# Mutating a minibinder against desulfoferrodoxin

Target, desulfoferrodoxin from Bacillota: MKLLKCPICGNVVEVVEDHGVPVMCCGKPMVEIKAGEVDAAVEKHVPVVKLESDYLVVTVGEVLHPMTAEHLISNIWVEFSDGSAMKVTLTAEDEPIAKFDVANKKGKATVYEYCNLHGLWKTEIDL

Starting minibinder: QRVIRAYFYVKRRRDGKDYYIFYYRESVVDKNGEVSYKYYRVAEVEGNPDAEEPIAEAEAEARRLARRQQ

Co-folded model of the target and the binder:
């Protein structure tokens, strides 16, 4: 998964189909954001996971991340090896927790979260 | 109870140089249903993951270790 962020307005977009041409926002090229590159607390940002029956429960993180209008985990998602993905959008009124039905999923899965202040974080698991 | 094994890496800056620290993480559920995590530092590699063969090798090794612990 490839995310771009505008350095001016903060728009974050996913590149669904990449042909190698810069994407422009606010008159400037958007900048790719990569997981784990912002220097912030690992224990609050790297997603942790558990399997409850057929549900993958994703929590951000081992120490629960704050959820406020100014500082939140806005998105949690998972990409599966079969090419499918699942995503939830969160607000400041939510806990930084997502549940995904993985009854029919096997193999490598990559769990992502986006923090509006501390960027993109991920972990890879095997189902 | 199934232990879910995971890996991730983080980039850190130290003495003006970038380092990539690779972790393997094990999830353990106790008898009360409480989850705890054990972190194993697999490697630390100086450089840029997009252009550095040693970083790609460290990532591949961390993924192999995570799979073997399942």
């Amino acid at each position: 998964m490839k995310l771009l962020k505008c350095p001016i307005c903060g728009n974050v977009v996913e590149v669904v189909e990449d042909h190698g041409v810069p994407v422009m926002c606010c008159g400037k090229p958007m900048v790719e954001i990569k997981a784990g590159e912002v220097d912030a607390a690992v224990e609050k940002h790297v997603p942790v996971v558990k399997l409850e029956s057929d549900y993958l429960v994703v929590t951000v993180g081992e120490v629960l991340h704050p959820m406020t209008a100014e500082h939140l985990i806005s998105n949690i998602w998972v990409e599966f090896s079969d090419g499918s993905a699942m995503k939830v959008t969160l607000t400041a009124e939510d806990e930084p927790i997502a549940k995904f039905d993985v009854a029919n999923k096997k193999g490598k899965a990559t769990v992502y979260e986006y923090c509006n202040l501390h960027g993109l974080w991920k972990t890879e698991i095997d189902l | 109870q199934r232990v879910i094994r995971a890996y991730f890496y983080v980039k850190r800056r130290r003495d003006g140089k970038d380092y990539y620290i690779f972790y393997y993480r094990e999830s353990v559920v106790d008898k009360n249903g409480e989850v705890s995590y054990k972190y194993y530092r697999v490697a630390e590699v100086e450089g840029n993951p997009d252009a550095e063969e040693p970083i790609a090798e460290a990532e591949a090794e961390a993924r192999r270790l995570a799979r073997r612990q399942q």

All structures and outcomes here are computed by comparing predicted interfaces, and none is measured.

## Design 1

The binder's Phe8, on its first strand, lies against target Val42, Val46 and Thr123, while its Tyr39, on the third strand, hydrogen-bonds to target Glu62. What do Phe8 to Gln and Tyr39 to Trp do?

Prediction: The design ranks worse than the start, which remains the incumbent. No reliable binding pose emerges. Polar glutamine may suit the two valines poorly, but either mutation could be responsible.

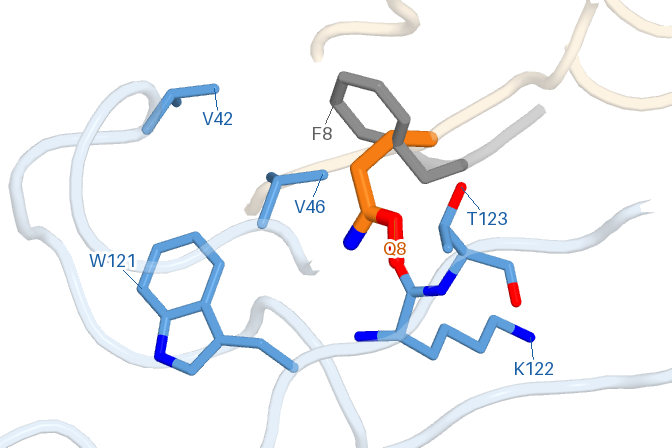
Phe8 to Gln, with the old side chain gray, the new one orange, and target residues including Val42, Val46 and Thr123 blue. Dashes in these pictures mark polar contacts in a single prediction; the text goes by what most predictions agree on, which may be fewer bonds.

## Design 2

The binder's Val35, on the third strand, only grazes target Lys50, and its helical Arg67 has no steady partner. What if Val35 to Tyr and Arg67 to Ala accompany Phe8 to Asp at the valine patch?

Prediction: A weaker binder is expected, and its placement is uncertain. Burying a charge against valines is usually costly, though the aspartate is not tested alone.

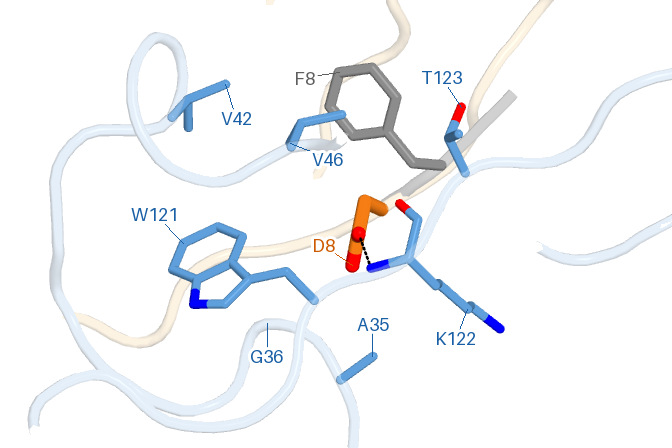
Phe8 to Asp beside target Val42, Val46, Trp121 and Thr123.

## Design 3

Phe8 to Ile keeps a hydrophobic binder side chain facing target Val42, Val46 and Thr123. How does this single mutation fare?

Prediction: It is predicted to be damaging, leaving no dependable pose. Hydrophobicity alone seems insufficient: the patch probably favors the reach and flat face of phenylalanine's ring.

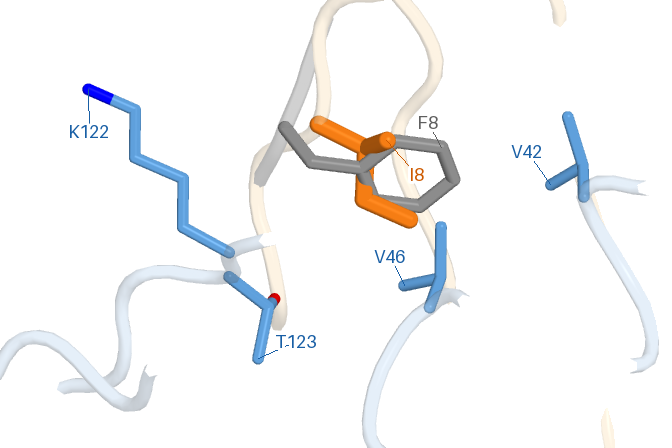
Phe8 to Ile among target Val42, Val46, Lys122 and Thr123.

## Design 4

The binder's Arg2 brushes target Leu51, Asp126 and Leu127. Its helical Arg63 forms a salt bridge with target Glu124, close to the like charge of target Lys108. What follows from Arg2 to Val, Phe8 to Met and Arg63 to Tyr?

Prediction: The trio ranks worse and cannot be placed with confidence. Losing the ring at position 8, the salt bridge, or both may be the cause.

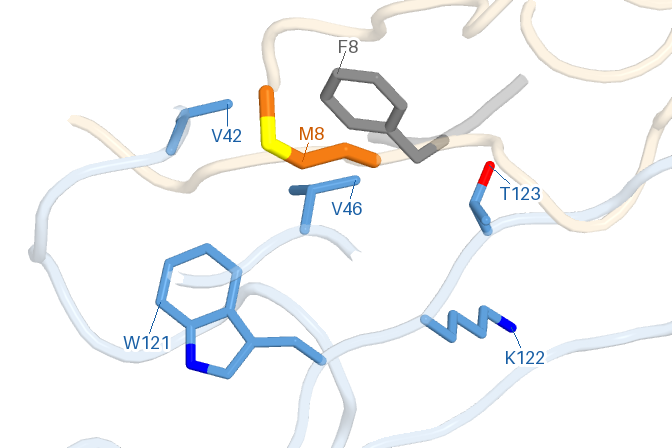
Phe8 to Met, overlaid on the earlier pose, near target Val42, Val46 and Thr123.

## Design 5

The binder's Tyr7 makes backbone hydrogen bonds with target Thr123 and Glu124 and rests against the latter. How does Tyr7 to Asp fare alongside Tyr39 to Gln, which replaces a partner of target Glu62?

Prediction: Binding is expected to weaken, and the pose is unresolved. Aspartate is a poor strand former and could repel Glu124, although the glutamine may contribute too.

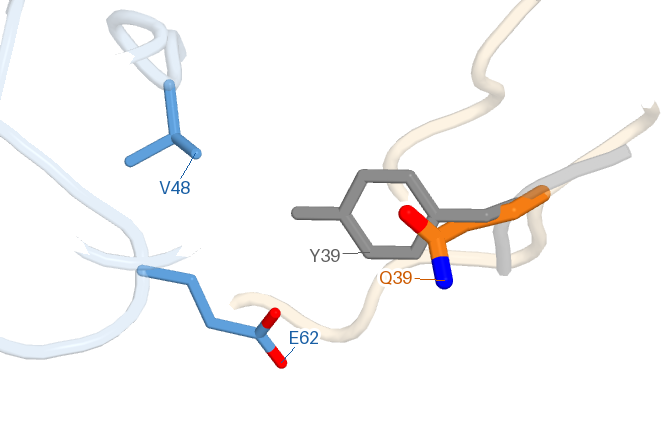
Tyr39 to Gln, superimposed on the earlier pose, with target Val48 and Glu62.

## Design 6

The binder's Lys11 pairs its backbone with target Gly36 and lies along target Glu37. What happens with Lys11 to Phe plus Phe8 to Tyr, which adds a hydroxyl at the valine patch?

Prediction: This design ranks worse, with no convincing pose. The hydroxyl may be awkward to bury, and position 11 gives up a positive charge beside an acidic residue.

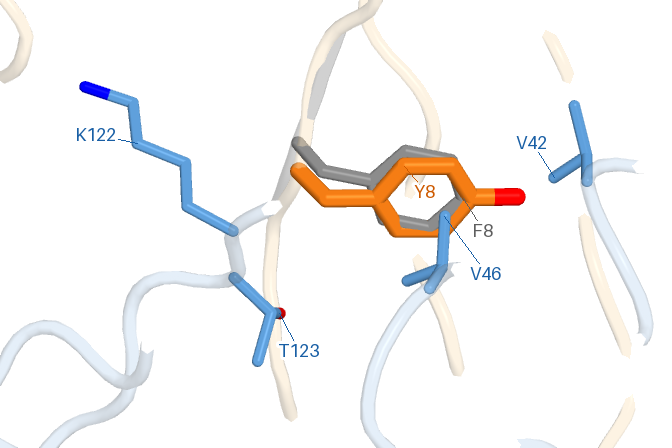
Phe8 to Tyr facing target Val42, Val46 and Thr123.

## Design 7

Binder residues Tyr7 and Lys11 both use their backbones to hydrogen-bond, to target Glu124 and Gly36 respectively. What is the effect of Tyr7 to Ser and Lys11 to Tyr?

Prediction: Together they are predicted to be damaging, and the binder's position becomes doubtful. Side chains may matter even at backbone contacts, by steadying the strand and touching nearby residues.

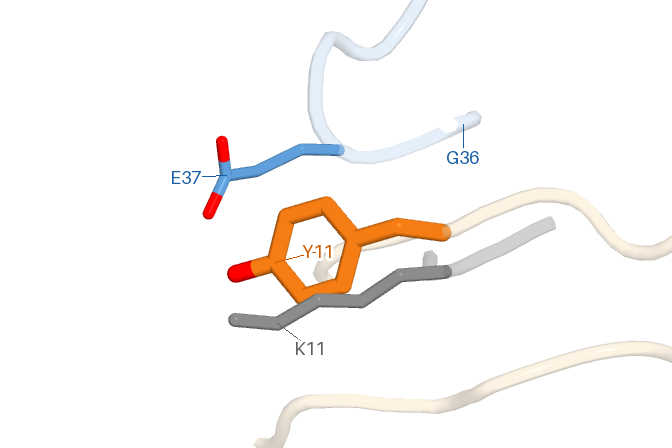
Lys11 to Tyr next to target Gly36 and Glu37.

## Design 8

Lys11 to Asn and Arg63 to Asn place neutral amides where the binder meets target Glu37 and Glu124. Where does this design rank?

Prediction: It ranks worse and lacks a trustworthy pose, so the start is still the incumbent. Reduced attraction to the target's acidic side chains is a plausible reason.

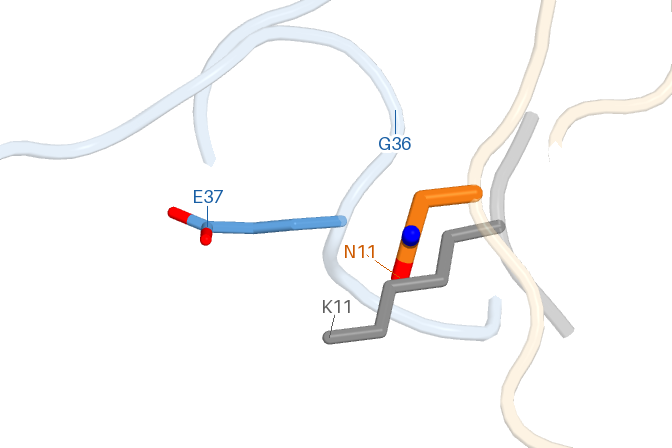
Lys11 to Asn alongside target Gly36 and Glu37.

## Design 9

Tyr39 to Arg replaces the binder tyrosine that hydrogen-bonds to target Glu62 with a long, positive side chain. What does it do on its own?

Prediction: The design ranks better and becomes the incumbent. Arg39 lies against target Val42. Elsewhere, binder Val10 now meets target Val42 and Trp121, and binder Val35 meets target Lys50. Arginine's flexible stem may allow a closer fit, and its charge should suit the acidic surroundings, though it forms no salt bridge in this model.

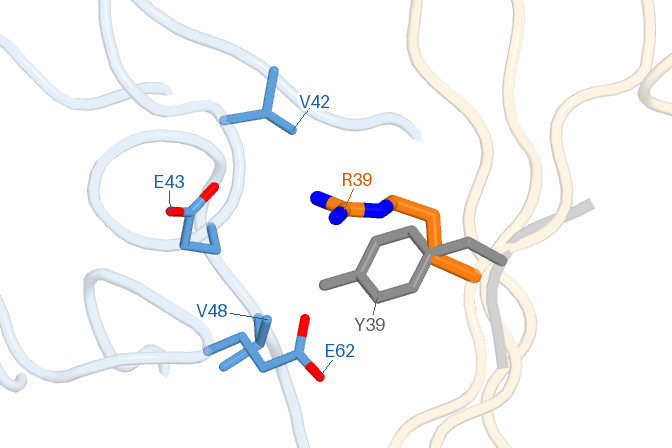
Tyr39 to Arg amid target Val42, Glu43, Val48 and Glu62.

## Design 10

In the incumbent, Arg2 touches target Leu51, Ala6 skims target Thr123, Glu124 and Ile125, and Arg63 pairs with target Glu124. What comes of Arg2 to Asn, Ala6 to Lys and Arg63 to Tyr?

Prediction: A far weaker binder is expected, with no reliable placement. Lysine may crowd the paired strands, but its effect cannot be separated from the removal of the arginines.

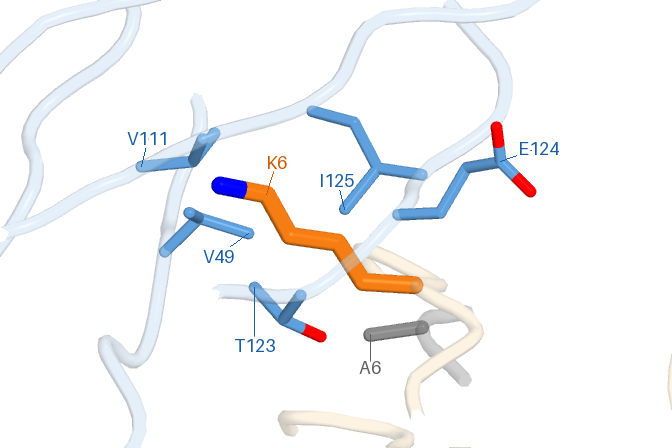
Ala6 to Lys, overlaid on the earlier pose, near target Val49, Thr123 and Ile125.

## Design 11

The binder's Val10 nestles against target Val42 and Trp121. What difference does one more carbon make, in Val10 to Leu?

Prediction: The design ranks far worse, and no clear pose is found. This spot probably needs valine's compact shape, whose branching next to the backbone also favors a strand.

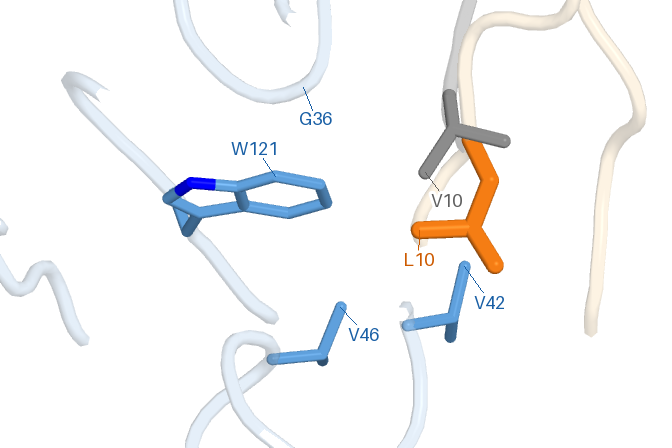
Val10 to Leu, set onto the earlier pose, with target Gly36, Val42, Val46 and Trp121.

## Design 12

The binder's Tyr7 still bonds to the target strand at Thr123 and Glu124, whereas its helical Glu53 makes no lasting target contact. How do Tyr7 to Asp and Glu53 to Ala fare?

Prediction: The pair is predicted to be severely damaging, leaving the complex uncertain. As in design 5, suspicion falls on an aspartate beside Glu124, although neither design isolates it.

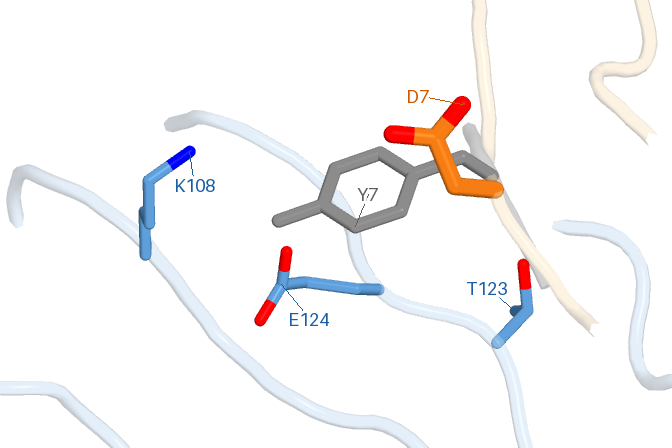
Tyr7 to Asp near target Lys108, Thr123 and Glu124.

## Design 13

The binder's Arg2 leans on target Leu51, and its Ser27, on the second strand, just reaches target Val49. What do Arg2 to Tyr and Ser27 to Thr bring?

Prediction: This is expected to be a stronger binder, and both mutations join the incumbent. Tyr2 hydrogen-bonds to the backbone of Leu51, while Thr27 still only grazes Val49. Binder Arg67 gains a salt bridge with target Glu124, though some packing on target Ile125, Lys122 and Val42 is lost. The new bonds or threonine's preference for strands could explain the gain.

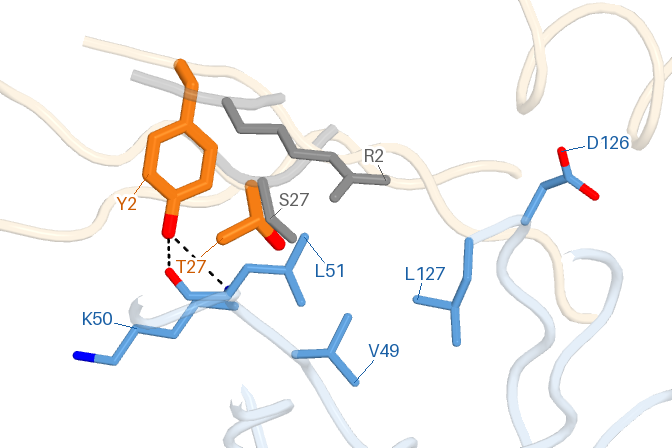
Arg2 to Tyr and Ser27 to Thr with target Val49, Lys50 and Leu51.

## Design 14

The binder's Arg12 forms a salt bridge with target Asp39 and hydrogen-bonds to the backbone of target Gly36, Val38 and Ala40. What if Arg12 to Leu is combined with Thr27 to Ser, beside target Val49?

Prediction: The result ranks far worse and has no dependable pose. Leucine's side chain offers this loop neither charge nor hydrogen bonds, which is the likelier cause, though the serine may share the blame.

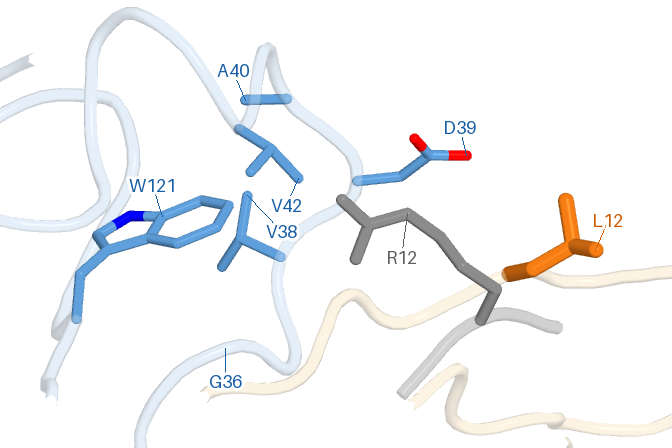
Arg12 to Leu, superimposed on the earlier pose, by target Gly36, Val38, Asp39 and Ala40.

## Design 15

Binder Tyr7 rests on target Glu124, and binder Phe8 covers the valine patch. How does the design respond to Tyr7 to Lys and Phe8 to Trp?

Prediction: Much weaker binding is expected. Yet Lys7 keeps the backbone bonds and adds a salt bridge to Glu124, and Trp8 touches the same residues as before. Elsewhere, binder Arg39 leaves target Val42, and binder Arg63 parts from target Glu124 and Lys108. Perhaps the larger ring displaces Arg39 while lysine competes with Arg63, so good local contacts can hide costs nearby.

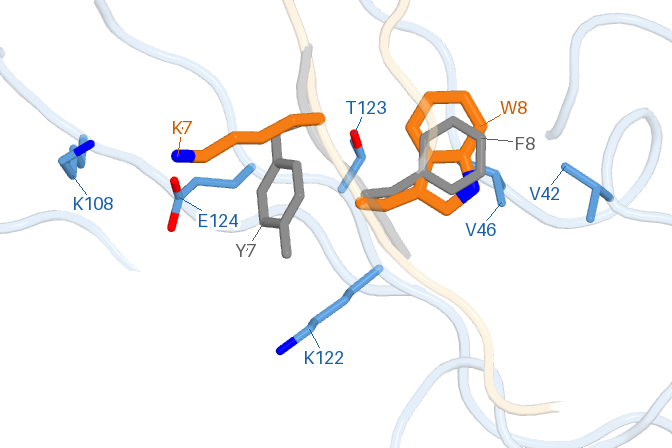
Phe8 to Trp and Tyr7 to Lys against target Val42, Val46, Thr123 and Glu124.

## Design 16

In the incumbent, Tyr2 bonds to the backbone of target Leu51, Gly47 sits in a loop without steady target contact, and Arg67 pairs with target Glu124. What results from Tyr2 to Met, Gly47 to Asp and Arg67 to Tyr?

Prediction: The design ranks better, and all three mutations carry forward. Met2 packs against Leu51, and Asp47 finds no regular partner. Tyr67 spreads across target Lys108, Glu124, Ile125 and Asp126, hydrogen-bonding to both the backbone and side chain of Glu124. Binder Ala6, Tyr9 and Val29 also gain packing, while binder Ile4 loses target Lys50. Tyrosine's broad ring and hydroxyl offer a likely explanation, but no design tests it alone.

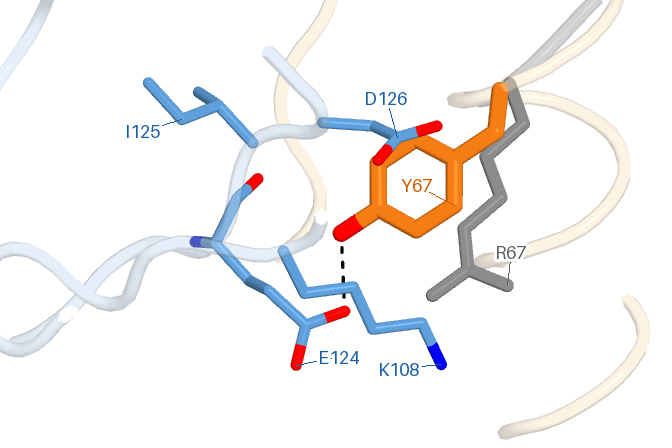
Arg67 to Tyr beside target Lys108, Glu124, Ile125 and Asp126.

## Design 17

The binder's Val10 now sits against target Gly36. What does the smaller, polar side chain of Val10 to Ser do?

Prediction: The mutation is predicted to be damaging. Ser10 only skims target Gly36, Val42 and Trp121. Binder Arg12 loses its bonds to target Gly36 and Val38, and binder Ala6 loses target Thr123. Taken with the leucine result, this suggests that valine fills the space closely and helps position its neighbors.

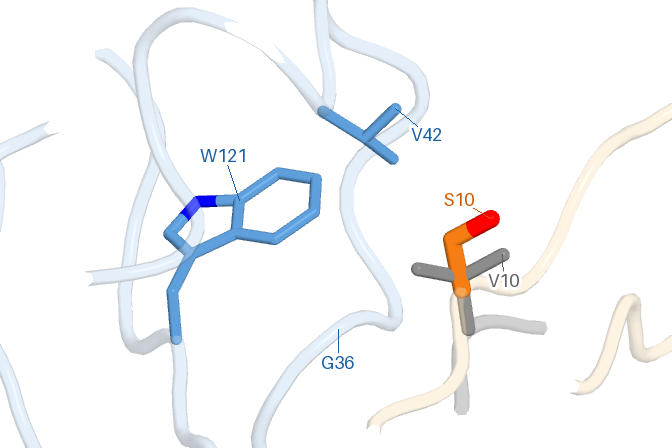
Val10 to Ser among target Gly36, Val42 and Trp121.

## Design 18

In the incumbent, Thr27 hydrogen-bonds to the backbone of target Val49, while Arg39 touches target Val42 and forms a salt bridge with target Glu62. What happens with Thr27 to Ser and Arg39 to Tyr?

Prediction: This design ranks far worse. Tyr39 still touches Val42 but offers Glu62 a hydrogen bond in place of the salt bridge, and Ser27 loses steady contact. Binder Ile4 also leaves target Val49 and Leu51, and binder Ala6 leaves target Thr123. The loss of arginine probably matters, given design 9, and serine may add to the loosening.

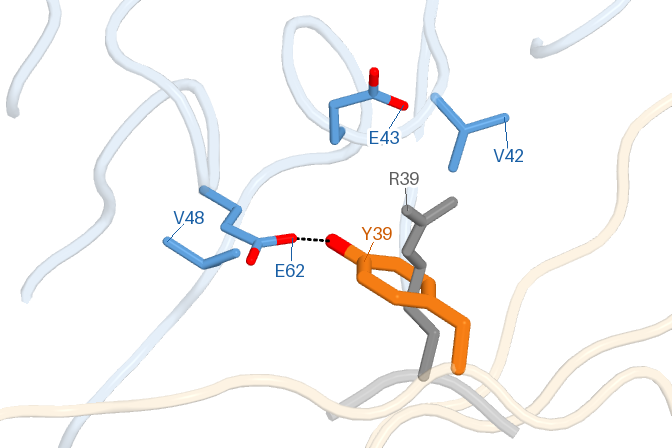
Arg39 to Tyr with target Val42, Glu43, Val48 and Glu62.

## What the target wants

Design 16 is the best overall and ranks far better than the start, with a confidently predicted interface. It carries Arg2 to Met, Ser27 to Thr, Tyr39 to Arg, Gly47 to Asp and Arg67 to Tyr.

Its sequence: QMVIRAYFYVKRRRDGKDYYIFYYRETVVDKNGEVSYKRYRVAEVEDNPDAEEPIAEAEAEARRLAYRQQ

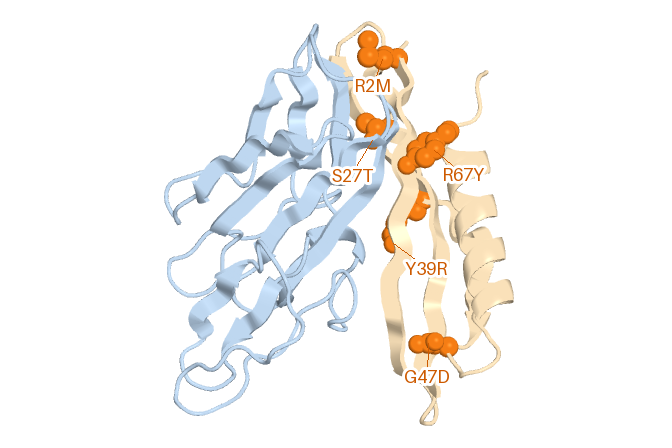
The whole final complex, with the target pale blue, the binder pale orange, and side chains that differ from the start as orange spheres.

The predictions favor a binder whose first strand bonds through its backbone to target Glu124 and Gly36, using Tyr7 and Lys11. Single mutations give the clearest side-chain preferences: phenylalanine at binder position 8 for the valine patch, compact valine at 10, and arginine at 39 near target Val42 and Glu62.

Contacts and combined mutations lend less direct support to binder Arg12 at the target's Asp39 loop, hydrophobic Met2 and Ile4 at target Leu51, Thr27 at target Val49, and Arg63 and Tyr67 around target Glu124. The predictions disfavor reshaping binder positions 8 and 10 and, more tentatively, placing aspartate at 7, crowding position 6, or removing the positive charges at 11, 12 and 63.